Client: The target is snaclec stejaggregin-B subunit beta-2 from Trimeresurus stejnegeri.

Target sequence: DWPSDWSSYDLYCYRVFQEKKNWEDAEKFCTQQHTDSHLVSFDSSEEADFVASKTFPVLNYDLVWIGLGSVWNACKLQWSDGTELKYNAWSAESECITSKSIDNQWFTRSCSQTYPFVCKFQA

Starting minibinder: LPKNVIELSGNYAVLRMYDEDGNPIYVLFSKKENKILAKMPESGEYYILPDGSVLSKEEVKKIIEED

In silico complex, binder last:
Amino acid sequence: DWPSDWSSYDLYCYRVFQEKKNWEDAEKFCTQQHTDSHLVSFDSSEEADFVASKTFPVLNYDLVWIGLGSVWNACKLQWSDGTELKYNAWSAESECITSKSIDNQWFTRSCSQTYPFVCKFQA
Amino acid sequence: LPKNVIELSGNYAVLRMYDEDGNPIYVLFSKKENKILAKMPESGEYYILPDGSVLSKEEVKKIIEED
């Protein structure tokens, strides 16, 4: 059995939280709700449609955080003398990914902005 | 619904998303590192790295093939 406030799809449980949090705080909040709970991930369009069916009734066109916490750190940046840049250059341009409740399109937003979110864990 | 993900290889994909103004953005995504590596402008001819430097599609293809 899964908690009564959570919805199930396949082997996973999901819950929409309307309180807006920045991405990091939303992810931390998800990890505190249940063992192995995280911001939602999608393995298929069908899973995304299921989650949208839970977010749209309460959020309409709103964006929700999803579990793609994007930090632009794919390249190892160095000064010309070989000193490694201690990377915080992305803090002003850090982008995280939201999903639009009505159509599941993904939008980039600053990770410091606050949005509702969806947590997911495996039951 | 349109797919957000264009599979390039087992380790790399291009994700389609939109900025705050509604402009389409394509980003190179590493599935192994679970990270966005670079942005591709609407033209689709090159990738822009976080430091502002540019990789050609051919350079990205070499990286993907070396995976």
């Amino acid at each position: 059995d899964w908690p009564s406030d959570w919805s199930s799809y396949d082997l996973y449980c999901y819950r929409v939280f309307q309180e807006k949090k920045n991405w990091e705080d939303a992810e931390k909040f998800c990890t505190q709700q249940h063992t192995d709970s995280h911001l939602v991930s999608f393995d298929s369009s069908e899973e995304a449609d299921f989650v949208a069916s839970k977010t749209f009734p309460v959020l309409n066109y709103d964006l929700v955080w999803i579990g793609l916490g994007s930090v632009w750190n794919a390249c190892k940046l160095q000064w010309s003398d070989g000193t490694e840049l201690k990377y915080n250059a992305w803090s002003a341009e850090s982008e995280c990914i939201t999903s639009k409740s009505i159509d599941n399109q993904w939008f980039t937003r600053s990770c410091s902005q606050t949005y509702p979110f969806v947590c997911k864990f495996q039951a | 619904l349109p797919k957000n993900v264009i599979e390039l290889s087992g380790n790399y994909a291009v994700l389609r998303m939109y900025d705050e103004d509604g402009n389409p953005i394509y980003v190179l995504f590493s599935k192994k590192e679970n990270k966005i590596l670079a942005k591709m402008p609407e033209s689709g001819e090159y990738y822009i790295l976080p430091d502002g430097s540019v990789l050609s599609k051919e350079e990205v293809k070499k990286i993907i093939e070396e995976d």

Consultant: All structures and binding changes here are computed predictions, not measurements.

Client: The first trial mutates the binder with E20A/P50A. Glu20 rests against target Arg109, and Pro50 against target Trp72 and Trp90.

Consultant: The prediction is level with the start, which remains the parent sequence. Ala20 only grazes target Thr108 and Arg109, while Ala50 keeps Trp90 alone. The trimmed contacts seem to matter little.

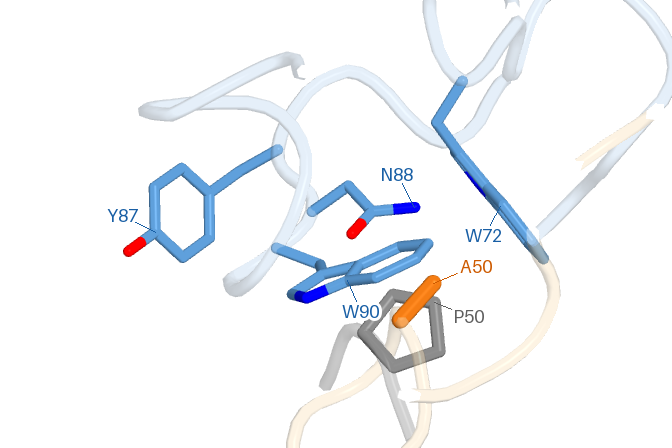
P50A near target Trp72 and Trp90, with the old side chain gray, the new one orange and target residues blue. Throughout, dashed lines are the polar contacts of just the one model drawn; the discussion ignores those that don't recur across predictions.

Client: What about N4T/Y18I/I48V? Asn4 touches target Trp106, and Ile48 has no steady partner. Tyr18 lies against target Gln105 and Phe107, with backbone hydrogen bonds to Trp106 and Thr108.

Consultant: Level again, so nothing is kept. Thr4 and Ile18 preserve those contacts, Val48 adds a backbone hydrogen bond to target Trp90, and binder Val5 leaves Trp106. Backbone pairing at position 18 apparently needs no tyrosine.

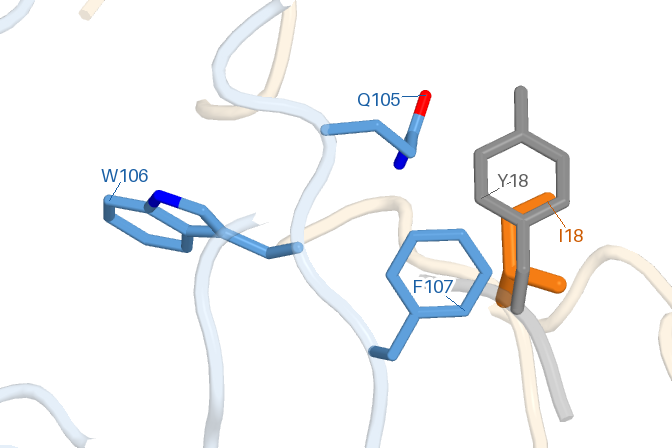
Y18I beside target Gln105, Trp106 and Phe107.

Client: And K35R? Lys35 just brushes target Asn73.

Consultant: It comes out ahead in the prediction and becomes the parent sequence. Arg35 merely grazes target Gly69, but the binder repositions. Its Met17, Tyr18 and Phe29 gain contacts with target Phe107, Gln105 and Ile97, respectively, while Val5 and Lys39 lose some packing. The benefit is probably indirect.

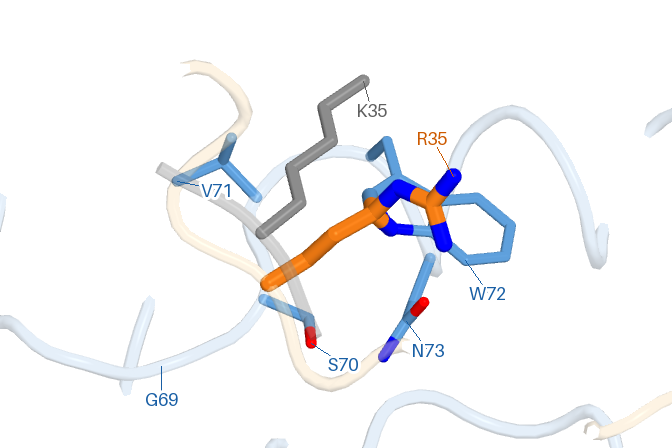
K35R near target Gly69 and Asn73.

Client: Next is M17R. Met17 nestles among target Ile97, Trp106, Phe107 and Thr108.

Consultant: That falls far behind in the prediction and is dropped. No reliable bound arrangement emerges. This largely hydrophobic patch probably cannot compensate for burying a charge.

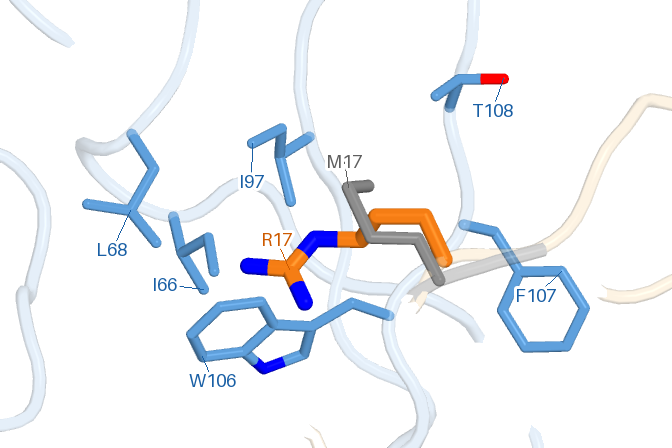
M17R overlaid on the earlier pose, among target Ile97, Trp106, Phe107 and Thr108.

Client: How does L15I/I25V/N34D fare? Leu15 touches target Trp106, and Ile25 skims Thr108. Asn34 contacts target Leu68 and hydrogen-bonds to the backbone of Gly67, Gly69 and Ser70.

Consultant: It comes out far behind, with no dependable placement, and is discarded. Aspartate's side chain cannot donate hydrogen bonds as asparagine's does, which may explain it, though the other mutations could share the blame.

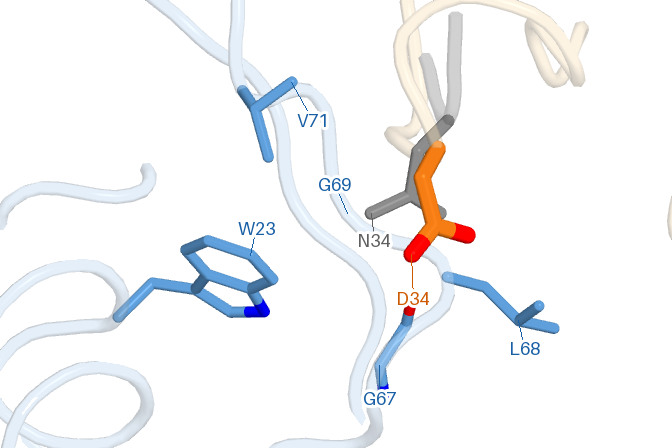
N34D superimposed on the earlier pose, near target Gly67, Leu68 and Gly69.

Client: Then Y18V/R35K? Tyr18 pairs with the target strand and now hydrogen-bonds to Gln105, while Arg35 hardly reaches target Gly69.

Consultant: The prediction is a tie, and the parent sequence stands. Val18 keeps the pairing and packing without the Gln105 bond, and Lys35 has no steady contact. Neither that bond nor the arginine looks essential.

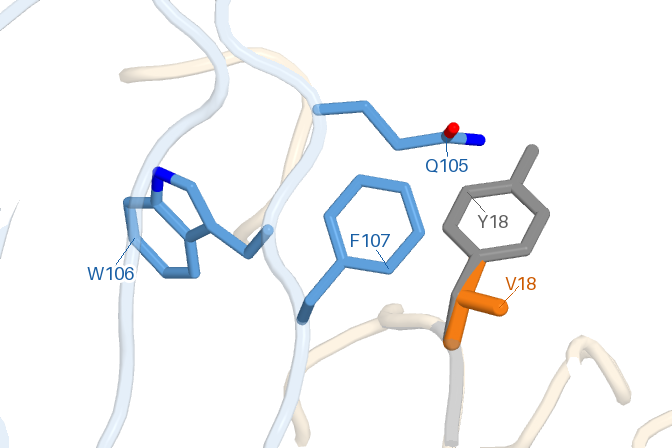
Y18V beside target Gln105, Trp106 and Phe107.

Client: What of D19V/R35L/I48V? Asp19 skims target Phe107 through Arg109, Arg35 brushes Gly69, and Ile48 has no lasting contact.

Consultant: They finish about even and are not retained. Val19 stays peripheral, and Leu35 and Val48 hold nothing on the target. Binder Ile36 gains target Trp90 as other packing lapses. These positions seem tolerant.

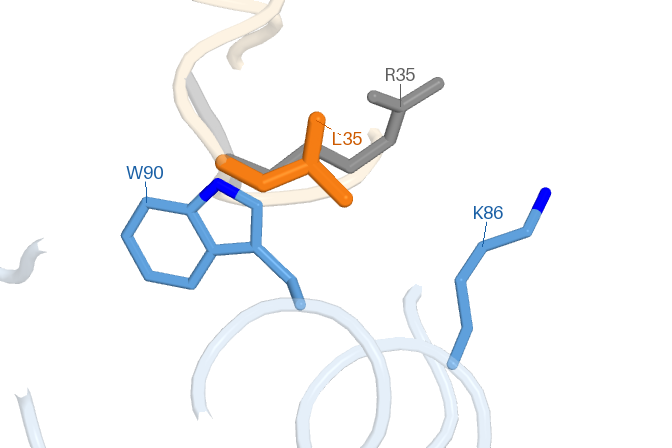
R35L near target Lys86 and Trp90, with the old binder overlaid on the new pose.

Client: And P2Y? Pro2, in a binder loop, sits against target Phe42, Asp43 and Ser44.

Consultant: The prediction puts it behind, so proline stays. Tyr2 meets target Ser44 and Ser45, the pose moves, and binder Lys3 and Tyr18 lose hydrogen bonds to Ser45 and Gln105. Compact, rigid proline probably fits better.

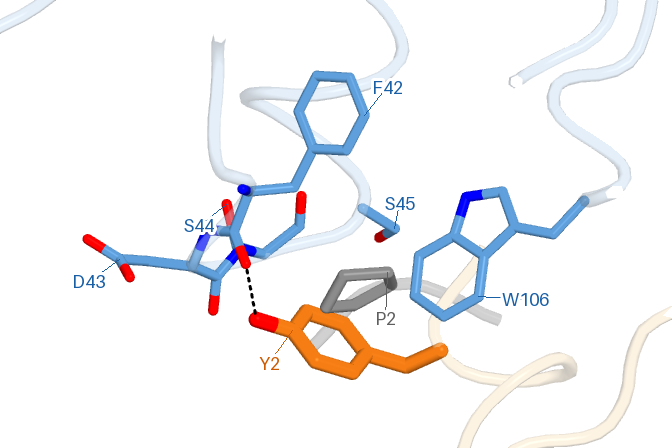
P2Y beside target Phe42, Asp43, Ser44 and Ser45.

Client: What happens with F29Q? Phe29 leans on target Leu68 and Ile97.

Consultant: It comes out behind and is set aside. Gln29 scarcely reaches Leu68, and the binder shifts, trading contacts elsewhere. A polar amide is probably a poor substitute for a ring against two hydrophobic side chains.

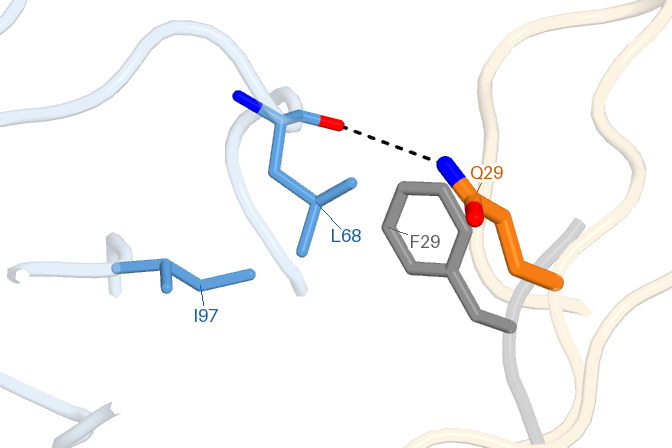
F29Q near target Leu68 and Ile97.

Client: Next is G10K, in a binder loop position with no steady target contact.

Consultant: This comes out ahead in the prediction and joins K35R in the parent sequence. Lys10 has no steady partner either. Binder Pro50 gains target Trp72, while binder Met17 loses Phe107 and Asn34 loses Leu68. The contacts don't explain the gain.

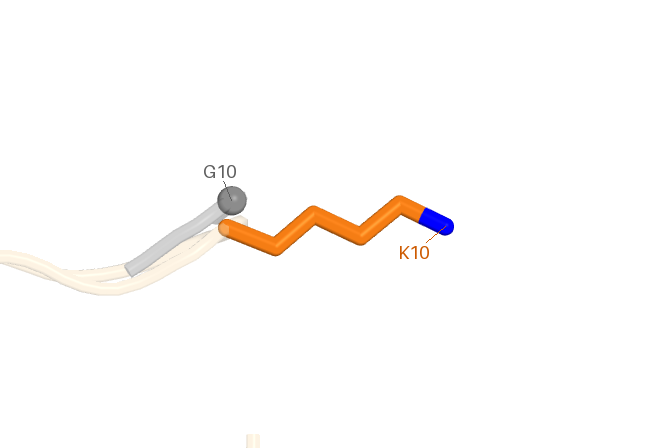
G10K, with no target residue close enough to draw.

Client: How about L15V/Y18F? Leu15 contacts target Trp106, and Tyr18 lies against target Gln105 and Phe107.

Consultant: The pair lands behind and is dropped. Val15 still reaches Trp106, and Phe18 keeps the backbone pairing and Phe107 but loses Gln105. The pose shifts, pulling binder Pro2 off its patch. That may be the cost, though neither mutation is isolated.

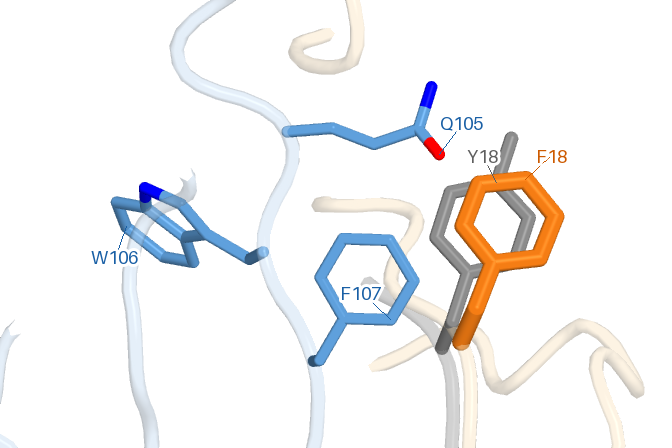
Y18F beside target Gln105, Trp106 and Phe107.

Client: And I6V? Ile6, on the binder's first strand, has no regular target partner.

Consultant: It draws level, leaving the parent sequence unchanged. Val6 also lacks a partner, although the binder moves and its Pro50 leaves target Trp72. The smaller side chain seems tolerated.

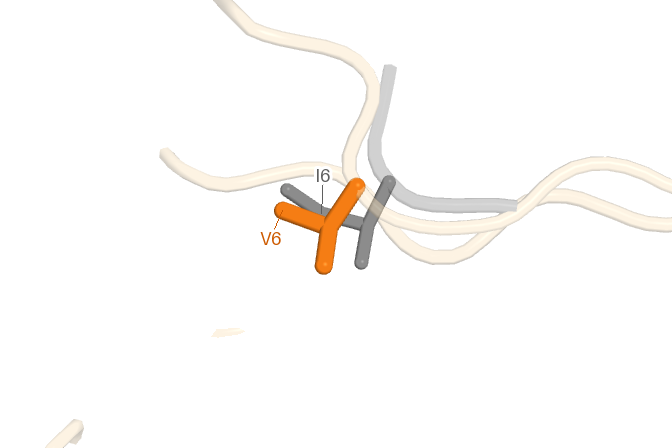
I6V, with no target residue within drawing range.

Client: What about R16H/M17I/K62R? Arg16 grazes target Trp106, and Met17 touches target Ile97, Trp106 and Thr108. Lys62, in the binder's helix, has no steady contact.

Consultant: This set comes out behind in the prediction and is not kept. Ile17 holds Trp106 and Thr108 but misses Ile97, while His16 and Arg62 engage nothing steadily. Binder Lys39 and Pro50 also lose packing. Thinner contact may be responsible, but no single mutation can be blamed.

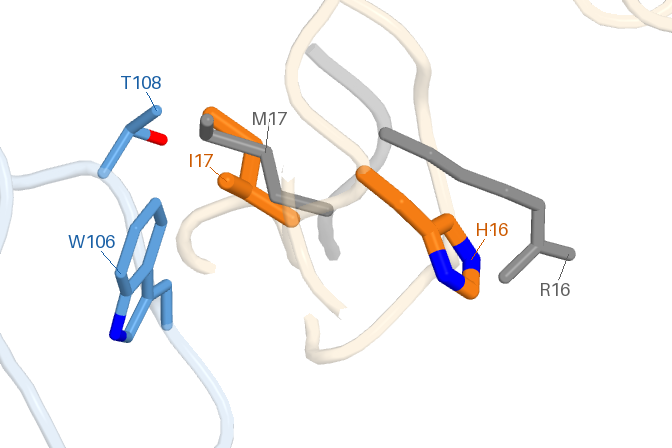
M17I/R16H near target Trp106 and Thr108, with the old binder overlaid on the new pose.

Client: Then L49E? Leu49, on the binder's fifth strand, makes no lasting target contact.

Consultant: The prediction leaves it far behind, so leucine stays. Glu49 gains a backbone hydrogen bond to target Trp90, but binder Phe29 and Ile36 lose target Ile97, and Asn34 loses its bond to target Gly67. A charge here may disturb the binder's own packing.

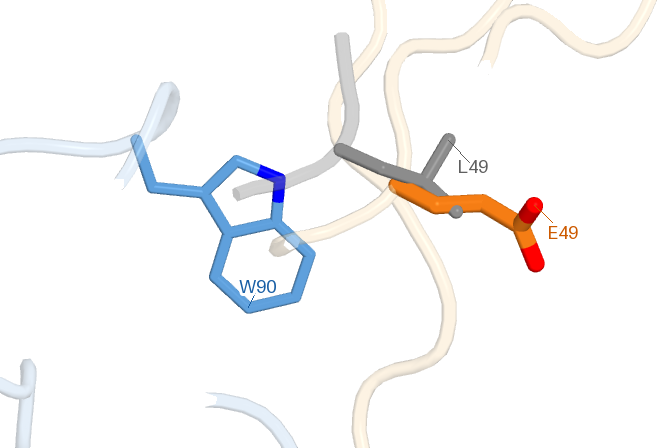
L49E near target Trp90.

Client: How does M17I/Y46E/K62R do? Met17 rests on target Ile97, Trp106 and Thr108, while Tyr46 and Lys62 lack steady partners.

Consultant: It comes out ahead, and all three mutations enter the parent sequence. Ile17 keeps methionine's partners this time, and binder Pro2 and Asn4 gain contacts with target Trp106. Glu46 and Arg62 stay off the interface. M17I/K62R fell behind alongside R16H, so the accompanying mutation seems to matter.

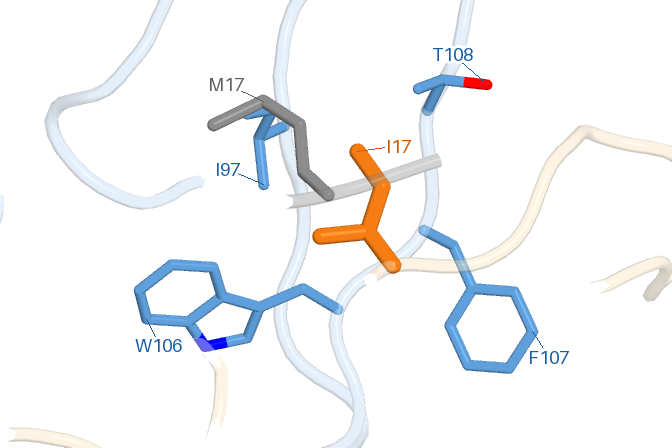
M17I among target Ile97, Trp106, Phe107 and Thr108.

Client: And R16H/L49F? Neither binder residue currently has a steady target contact.

Consultant: The pair moves ahead in the prediction and is carried forward. Neither new residue engages the target. Binder Ile36 gains target Glu95, and Asn4 loses its hydrogen bond to target Trp106. Phe49 might support the fold, but the contacts offer no clear explanation.

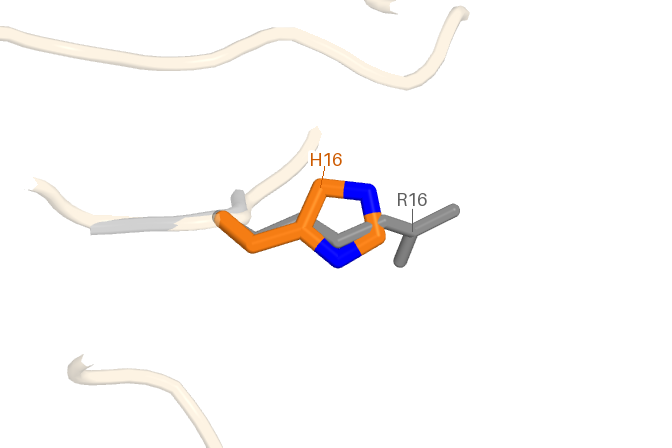
R16H, with no target residue near enough to show.

Client: What about I17T/I36L? Ile17 touches target Ile97, Trp106 and Thr108, and Ile36 touches target Glu95 and Ile97.

Consultant: The result is about even, so the parent sequence holds. Leu36 keeps both partners, while Thr17 keeps only Trp106. Binder Phe29 loses Ile97, but Asp19 gains a backbone hydrogen bond to target Arg109, perhaps offsetting the losses.

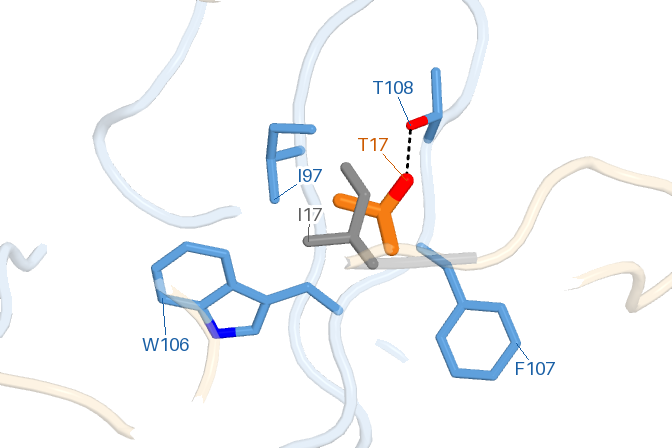
I17T near target Ile97, Trp106 and Thr108.

Client: Which design is best overall?

Consultant: The one carrying G10K/R16H/M17I/K35R/Y46E/L49F/K62R, which comes out far ahead of the start in the prediction, with a confidently modelled interface.

Final sequence: LPKNVIELSKNYAVLHIYDEDGNPIYVLFSKKENRILAKMPESGEEYIFPDGSVLSKEEVKRIIEED

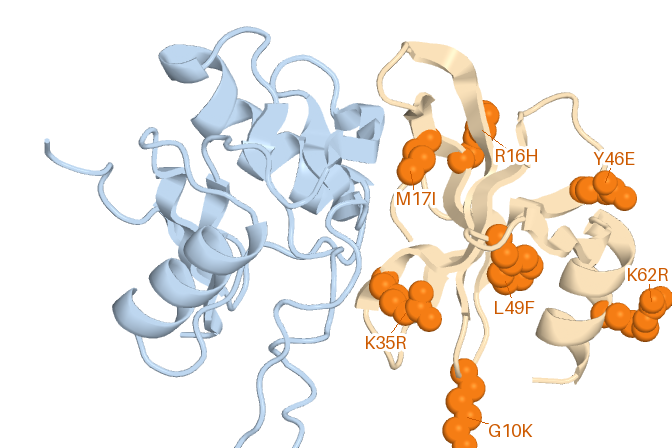
The final complex, with the target pale blue, the binder pale orange and side chains that differ from the start as orange spheres.

Client: What does this target want from a binder?

Consultant: The predictions favor a binder strand whose position 18 pairs with the backbone of target Trp106 and Thr108. Tyrosine, isoleucine and valine all serve there. They also favor hydrophobic cover for target Trp106, Ile97 and Leu68, supplied by binder Leu15, Phe29, isoleucine or leucine at 36, and methionine or isoleucine at 17, where threonine seems tolerated.

Around that core, the favored design has compact Pro2 against target Phe42 through Ser44, the Asn34 amide bonded to the backbone of target Gly67 and Gly69, and Lys39 in a salt bridge with target Glu95. Most retained mutations lie outside the direct interface, so supporting positions appear to matter too, including a hydrophobic residue at 49.

In the binder, the predictions argue against arginine at 17, glutamate at 49, glutamine at 29 and tyrosine at 2. Aspartate at 34 and beta-branched residues at 15 are also suspect, although they fell behind only in combination with other mutations.